The target is a ribosomal protein L7Ae/L30e/S12e/Gadd45 family protein from Eubacteriaceae; the sequence used may be one domain of it: MVEKEMNRETLKLVVVATDTSDRIWAKYERFCKEKGIPALRASTKEELGKAVGKKAAAVAGFKDQNQSDNLVKLYENLKETGGVL
The starting design is an antibody Fv, with heavy chain (H:) and light chain (L:) each numbered sequentially: VH: EVQLLESGGGVVQPGGSLRLSCAASGFTFSTFGMNWVRQAPGRGLEWVSAISDDGSSTYYADSVKGRFTISRDNSKNTLYLQMNSLRAEDTAVYYCAKEGLQITGPGDLGSLSYWGQGTLVTVSS VL: DIVMTQSPLSLPVTPGEPASISCRSSQSLLYGNSFNYLDWYLQKPGQSPQLLIYLASIRASGVPDRFSGSGSGTDFTLKISRVEAEDVGVYYCMQSYQTPPTFGQGTRLEIK

Modelled complex:
């Protein structure tokens, strides 16, 4: 799903859960940079899954700018306060 | 609460050296990039240098390349700036600043989410 | 380097009135049609700078909602809907689109 949407270049933000492998992060970081899509490593598979209506998600893409802004703000606050990411 | 405390400023002659330190607390230091920004008396802000969270990448303003070295010790939660060959134009308050969340973009550096109180460096004969 | 130009450089305001500060970059700060890598900082008298707005429009933690950022590409605006006495200081925009990050020259907001 996320890879297919990335190939169509419709995404505003890609989030990769922190409890995924570094290999998965490196894959999406590189692909997002090639496509000009902002990416961040944040959240957990469980929390990210909630954001996309699933039990868990290792990676999620977001098309809506307002939703993307709100996610960045949320994850910024969680990381800066020492909360779970 | 995030706290950043710079030290090591002082008065030095042109050509001299100083080492600035920034002690960090209230956050997981090793997961954030760190920056030095300076402000000459009565002037605006000028970015000086940055270092990635693990120290693997360093960046310098052209005005300080070859003279200044940024480093960090993640075991001590401390950021450093070694300043050599100091010049009068290096006179400024030096701020330590913490980057926010690492969102990838076209550049390598992020927003400066928290700043220390600064330490004054005066380069004077 | 990307040049950041602020206007006005001095902004006297009456408490309770709105204020608006402009920042223009010499090239676009928009990445991938999603985020503009433009921040706003406030330096209150005798204090170090503090982040107000990042990615052009996102308020930093603890910043009152009377502060808002807008704009895209090369033209950006910081607005204060109702200026309060504690808002006095120098406002800087900064781009983090490319290294080196660069600041505008600052806008001094004063109570008249």
Structures and outcomes alike are computed, not measured: each effect comes from comparing the interface scores a structure prediction model gives.

Starting from this design as the parent, what happens if H:Gly26 in CDR-H1 becomes Ser while, in CDR-H3, H:Gln102 becomes Asn and H:Ile103 becomes Phe? Predicted affinity decreases, so the parent stays. H:Ile103 packs on target Leu13 and Pro38; Phe103 packs on target Leu40 and Val72 instead, and H:Thr104 gains packing on target Glu29. Residues 26 and 102 have only marginal contacts either way. Perhaps the bulkier aromatic ring cannot settle where Ile does, but the three substitutions are not separated.

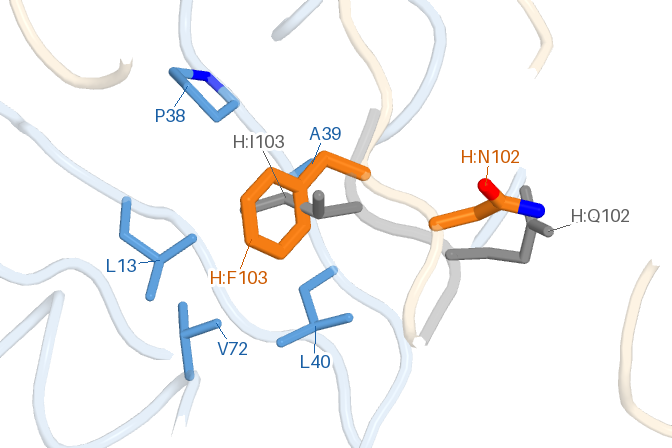
H:Ile103 to Phe and H:Gln102 to Asn, with the old side chains in gray, the new ones in orange and target residues Leu13, Pro38, Ala39, Leu40 and Val72 in blue. These views use one predicted model apiece and draw its polar contacts as dashes; the text follows the consensus of the predictions, so the two can differ.

Would three other CDR-H3 substitutions suit the same parent: H:Gly100 to Leu, H:Ile103 to Val and H:Thr104 to Ser? Predicted affinity is much lower, and none is kept. Leu100 gains packing on target Glu76 and Glu80, and Val103 packs on target Pro38 and Val72. Ser104 keeps both hydrogen bonds to target Ala39 but loses Thr's packing on Trp25 and Ala39, as expected of a side chain one methyl smaller. Backbone hydrogen bonds from H:Thr31 to target Lys79 and from H:Leu101 to target Glu76 also vanish. Which substitution does the harm is unknown.

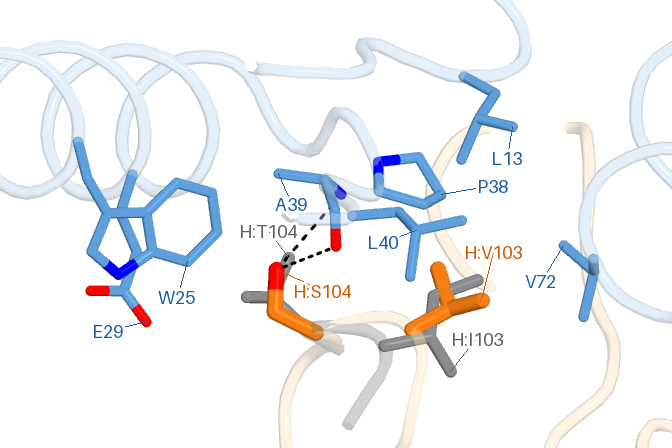
H:Thr104 to Ser and H:Ile103 to Val, drawn with target residues Leu13, Trp25, Glu29, Pro38, Ala39, Leu40 and Val72.

In CDR-L2, what does L:Arg59 to Ser do on its own? Predicted affinity is essentially unchanged, and the parent keeps Arg. That Arg sits near target Lys73, positive beside positive, while Ser59 hardly meets the lysine. Removing the like charge might be expected to help, yet here it makes no clear difference.

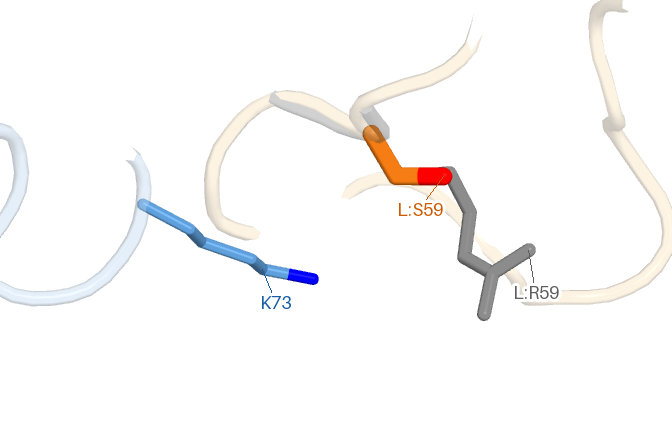
L:Arg59 to Ser, drawn with target residue Lys73.

Suppose H:Lys98 in CDR-H3 becomes His, while in CDR-L1 L:Ser34 becomes Trp and L:Phe35 becomes Leu. How does the parent respond? Its predicted affinity becomes much lower, and the step is dropped. In the parent, Lys98 forms a salt bridge with target Glu80, Ser34 hydrogen-bonds to Lys12 and Gln65, and Phe35 packs on Pro38, Ser68, Asp69 and Val72. The model no longer places the altered binder reliably, so no new contacts can be read. Trp is far larger than Ser and may not fit, but the blame cannot be divided.

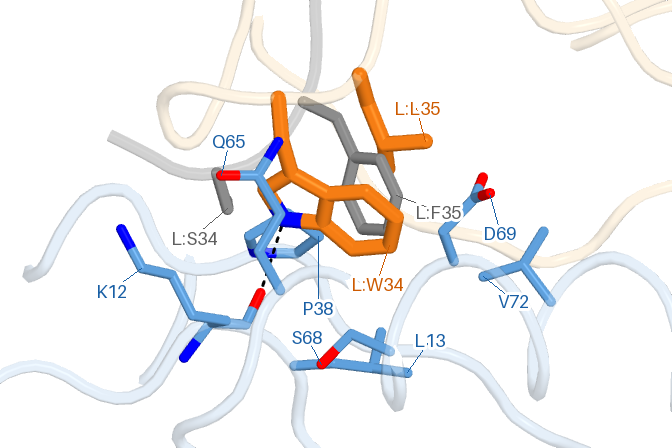
L:Ser34 to Trp and L:Phe35 to Leu, drawn with target residues Lys12, Leu13, Pro38, Gln65, Ser68, Asp69 and Val72.

Can CDR-L1 accept L:Asn33 to Arg together with L:Tyr37 to Asn? Predicted affinity again falls a long way, and the parent is retained. Asn33 gives a backbone hydrogen bond to target Lys12, while Tyr37 only grazes Pro38. The complex with both substitutions has no trustworthy placement. Arg would bring a positive charge close to Lys12, a possible cause, though the pair is untested separately.

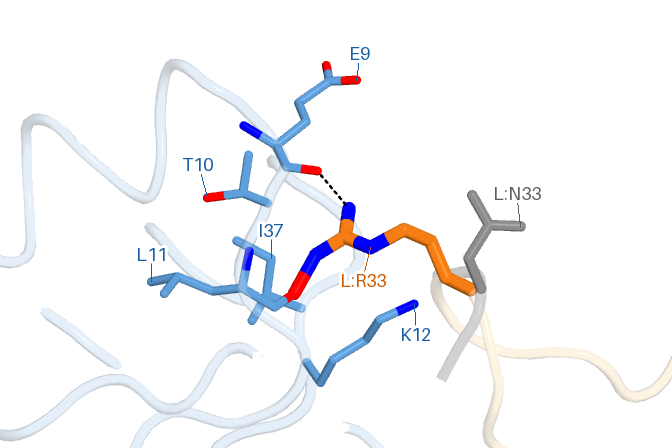
L:Asn33 to Arg, drawn with target residues Glu9, Thr10, Leu11, Lys12 and Ile37.

H:Ile103 to Val returns, now joined by L:Tyr54 to Ile in the light-chain framework: what does this pair do? Predicted affinity increases, and both substitutions enter the new parent. Val103 trades packing on target Leu13 and Pro38 for packing on Val72, and Ile54 packs on Glu76, where Tyr54 made only slight contact. The backbone hydrogen bond from H:Thr31 to target Lys79 is lost. The contacts do not show which substitution helps, but Val103 is evidently compatible with a better design.

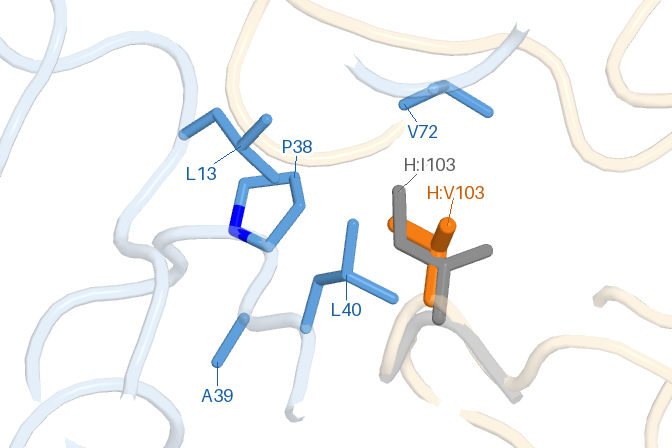
H:Ile103 to Val, drawn with target residues Leu13, Pro38, Ala39, Leu40 and Val72.

From this parent, how do H:Val103 to His in CDR-H3, L:Gly32 to Leu in CDR-L1 and L:Ser61 to Leu in CDR-L2 fare together? Predicted affinity is much lower, so all three are discarded. The parent's Val103 packs on target Val72, Gly32 lies lightly against Gly36, and Ser61 gives a backbone hydrogen bond to Glu76 and packs on Asn77. No dependable pose emerges afterwards. Polar His is a poorer match than Val for Val72, which may contribute, as may the two bulky leucines.

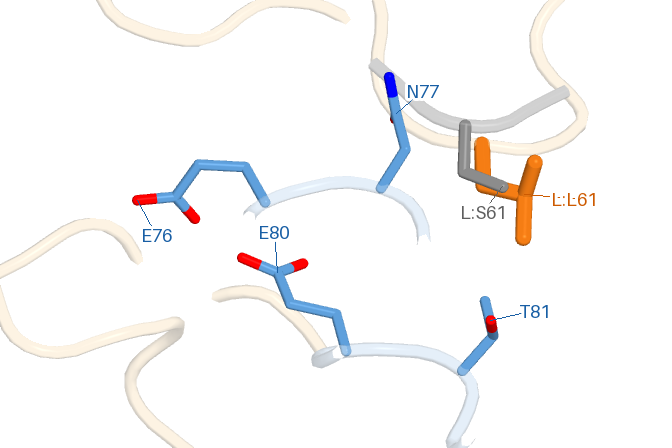
L:Ser61 to Leu, drawn with target residues Glu76, Asn77, Glu80 and Thr81.

What if H:Tyr114, late in CDR-H3, becomes Arg? Predicted affinity is higher, and Arg114 joins the parent. Tyr114 packs on target Glu80; Arg114 touches it only lightly in this model, so the contacts alone do not account for the gain. Attraction between opposite charges is a plausible reason.

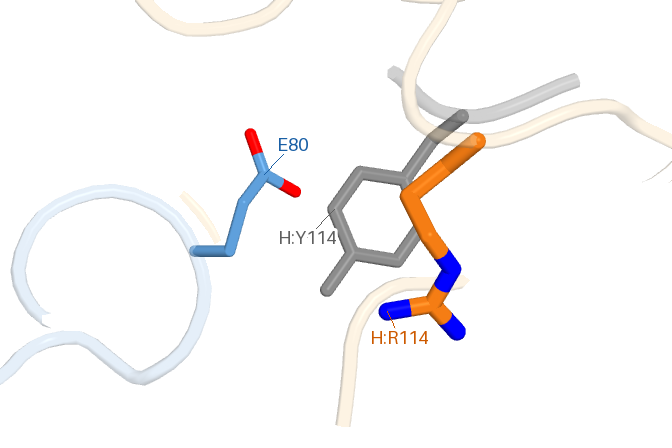
H:Tyr114 to Arg, drawn with target residue Glu80.

Does L:Ser57 to Thr in CDR-L2 matter? Predicted affinity holds steady, and Ser remains. Either side chain merely brushes target Asp69, which fits the small effect of one added methyl.

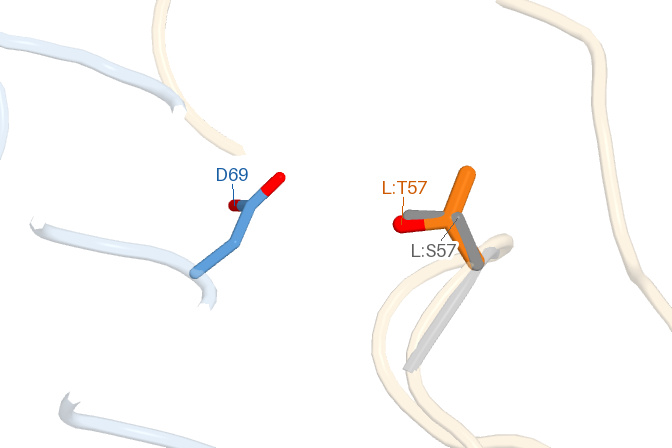
L:Ser57 to Thr, drawn with target residue Asp69.

One residue along, could L:Ile58 be replaced by Phe? Predicted affinity decreases sharply, and Ile stays. Phe58 still packs on the same target residues, Asp69, Val72 and Lys73, but contacts elsewhere change. H:Lys98 loses its salt bridge with Glu80, H:Ser113 its hydrogen bond to Glu80, and L:Phe35 its packing on Leu13. New backbone hydrogen bonds from H:Pro106 and H:Gly107 to Lys33, and packing of L:Ser61 on Glu80, do not compensate. The larger ring probably forces the binder to shift.

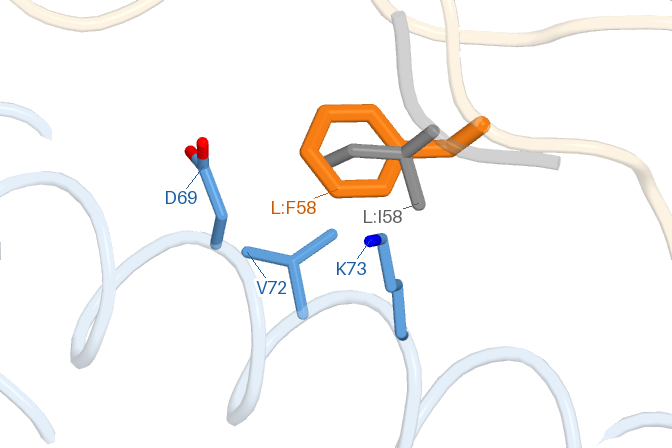
L:Ile58 to Phe, drawn with target residues Asp69, Val72 and Lys73.

What does a negative charge do at L:Ser61, when Asp replaces it? Predicted affinity is lower, and the parent keeps Ser. Ser61 offers a backbone hydrogen bond to target Glu76 and a side-chain one to Asn77; Asp61 retains only packing on Asn77. Repulsion from Glu76 is a likely reason.

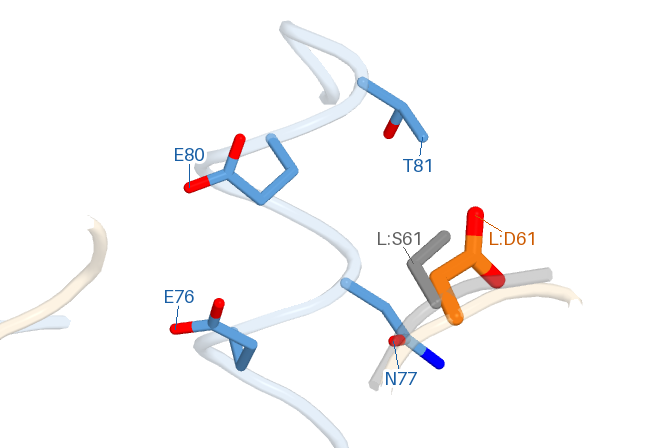
L:Ser61 to Asp, drawn with target residues Glu76, Asn77, Glu80 and Thr81.

Does adding a hydroxyl in CDR-H1, through H:Phe32 to Tyr, change anything? There is no real change in predicted affinity, and Phe is kept. Both aromatic rings pack on target Lys79, and the hydroxyl brings no new contact.

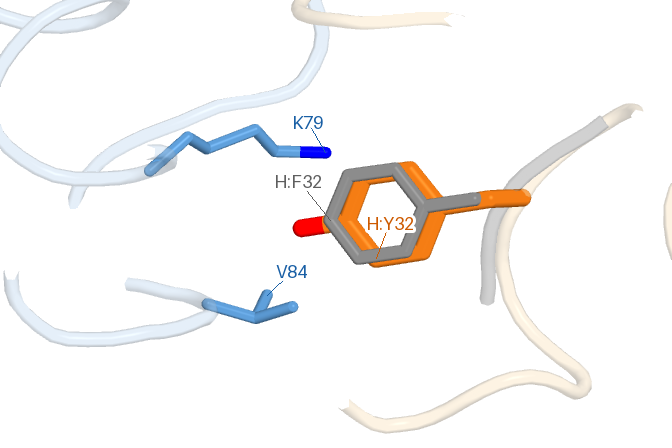
H:Phe32 to Tyr, drawn with target residues Lys79 and Val84.

Now take H:Phe32 to Ile, H:Gln102 to Arg and L:Arg59 to Ala as one step: which way does it go? Predicted affinity increases, and all three are carried forward. Ile32 has less contact with target Lys79 than Phe32, and residue 102 stays at the margin near Ala39 and Leu40. Ala59 keeps the backbone hydrogen bond to Lys73 while removing Arg's like charge. That relief may help, but the earlier Ser59 brought no clear gain, so the source of the improvement stays open.

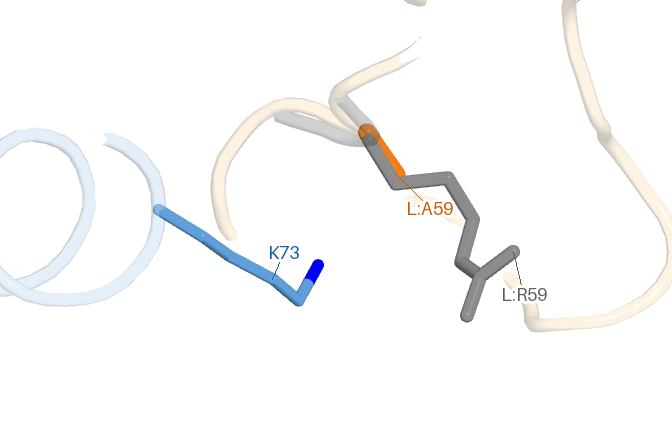
L:Arg59 to Ala, drawn with target residue Lys73.

Is Lys as good as Arg at H:114 when L:Phe35 also becomes Leu? Predicted affinity is lower, and the parent survives. Its Arg114 now shows a salt bridge with target Glu80 and a hydrogen bond to that residue's backbone; Lys114 has only faint contact. Leu35 packs on Pro38 alone, giving up Ser68, Asp69 and Val72, and H:Leu101 loses packing on Val72. Leu's smaller, non-aromatic side chain plausibly covers less surface, but the two losses arrive together.

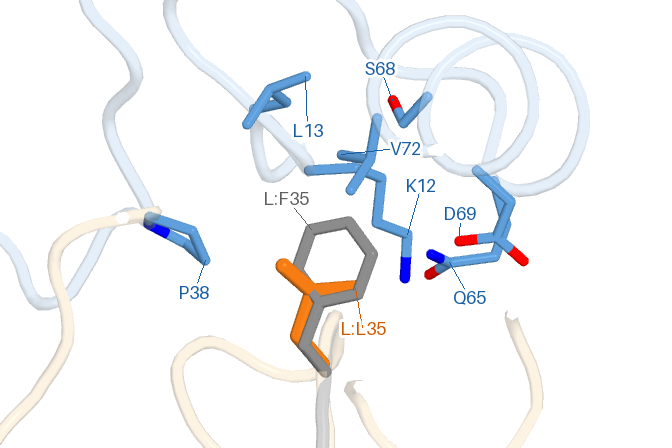
L:Phe35 to Leu, drawn with target residues Lys12, Leu13, Pro38, Gln65, Ser68, Asp69 and Val72.

Can L:Ala59 shrink further, to Gly? Predicted affinity stays about level, and Ala remains. The backbone hydrogen bond to target Lys73 persists, so the lost methyl appears to matter little.

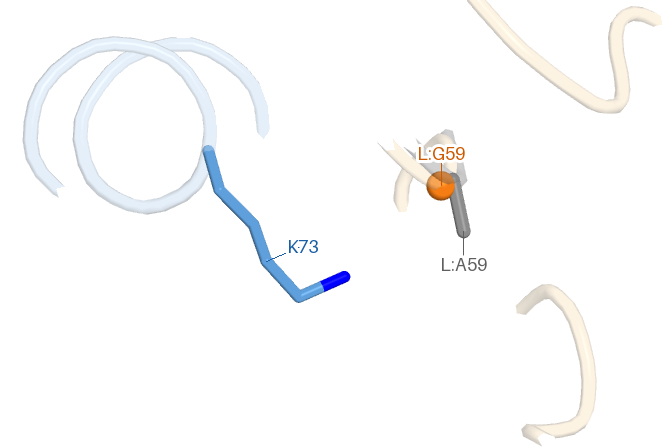
L:Ala59 to Gly, drawn with target residue Lys73.

The best design is therefore the parent of that last step, with much higher predicted affinity than the start. It carries H:Ile32, H:Arg102, H:Val103, H:Arg114, L:Ile54 and L:Ala59: VH: EVQLLESGGGVVQPGGSLRLSCAASGFTFSTIGMNWVRQAPGRGLEWVSAISDDGSSTYYADSVKGRFTISRDNSKNTLYLQMNSLRAEDTAVYYCAKEGLRVTGPGDLGSLSRWGQGTLVTVSS VL: DIVMTQSPLSLPVTPGEPASISCRSSQSLLYGNSFNYLDWYLQKPGQSPQLLIILASIAASGVPDRFSGSGSGTDFTLKISRVEAEDVGVYYCMQSYQTPPTFGQGTRLEIK

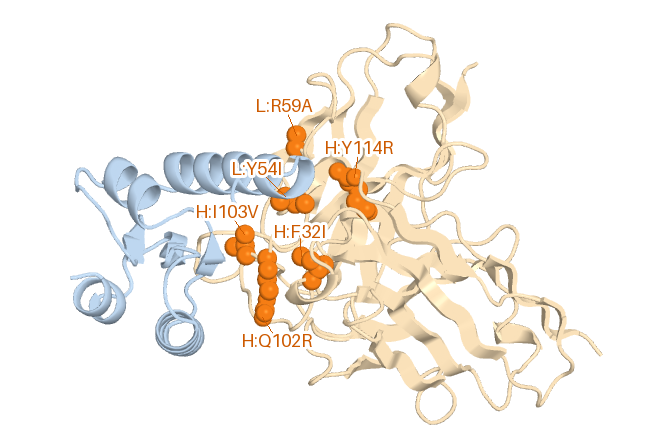
The whole final complex, with the target in pale blue, the binder in pale orange and the side chains that differ from the start as orange spheres.

What does this target want from a binder? The predictions favor positive charge facing Glu80: H:Lys98 bridges to it, and Arg at H:114 improves on Tyr, while Lys there is less promising, though tested only alongside another substitution. Around Pro38, Asp69 and Val72 they favor a fitted nonpolar surface, with Phe at L:35, Ile at L:58 and, more tentatively, Val at H:103. Phe at L:58 is strongly disfavored; Leu at L:35 appears only in losing combinations. H:Thr104 pairs hydrogen bonds to Ala39 with packing on Trp25, and Ser loses that packing in a poor combination. Near Glu76 and Asn77, small, neutral Ser suits L:61, and Asp is best avoided. Beside Lys73, L:59 tolerates small uncharged residues because its backbone makes the contact. Bulk or added positive charge near Lys12, at L:34 and L:33, looks risky, though neither was tested alone.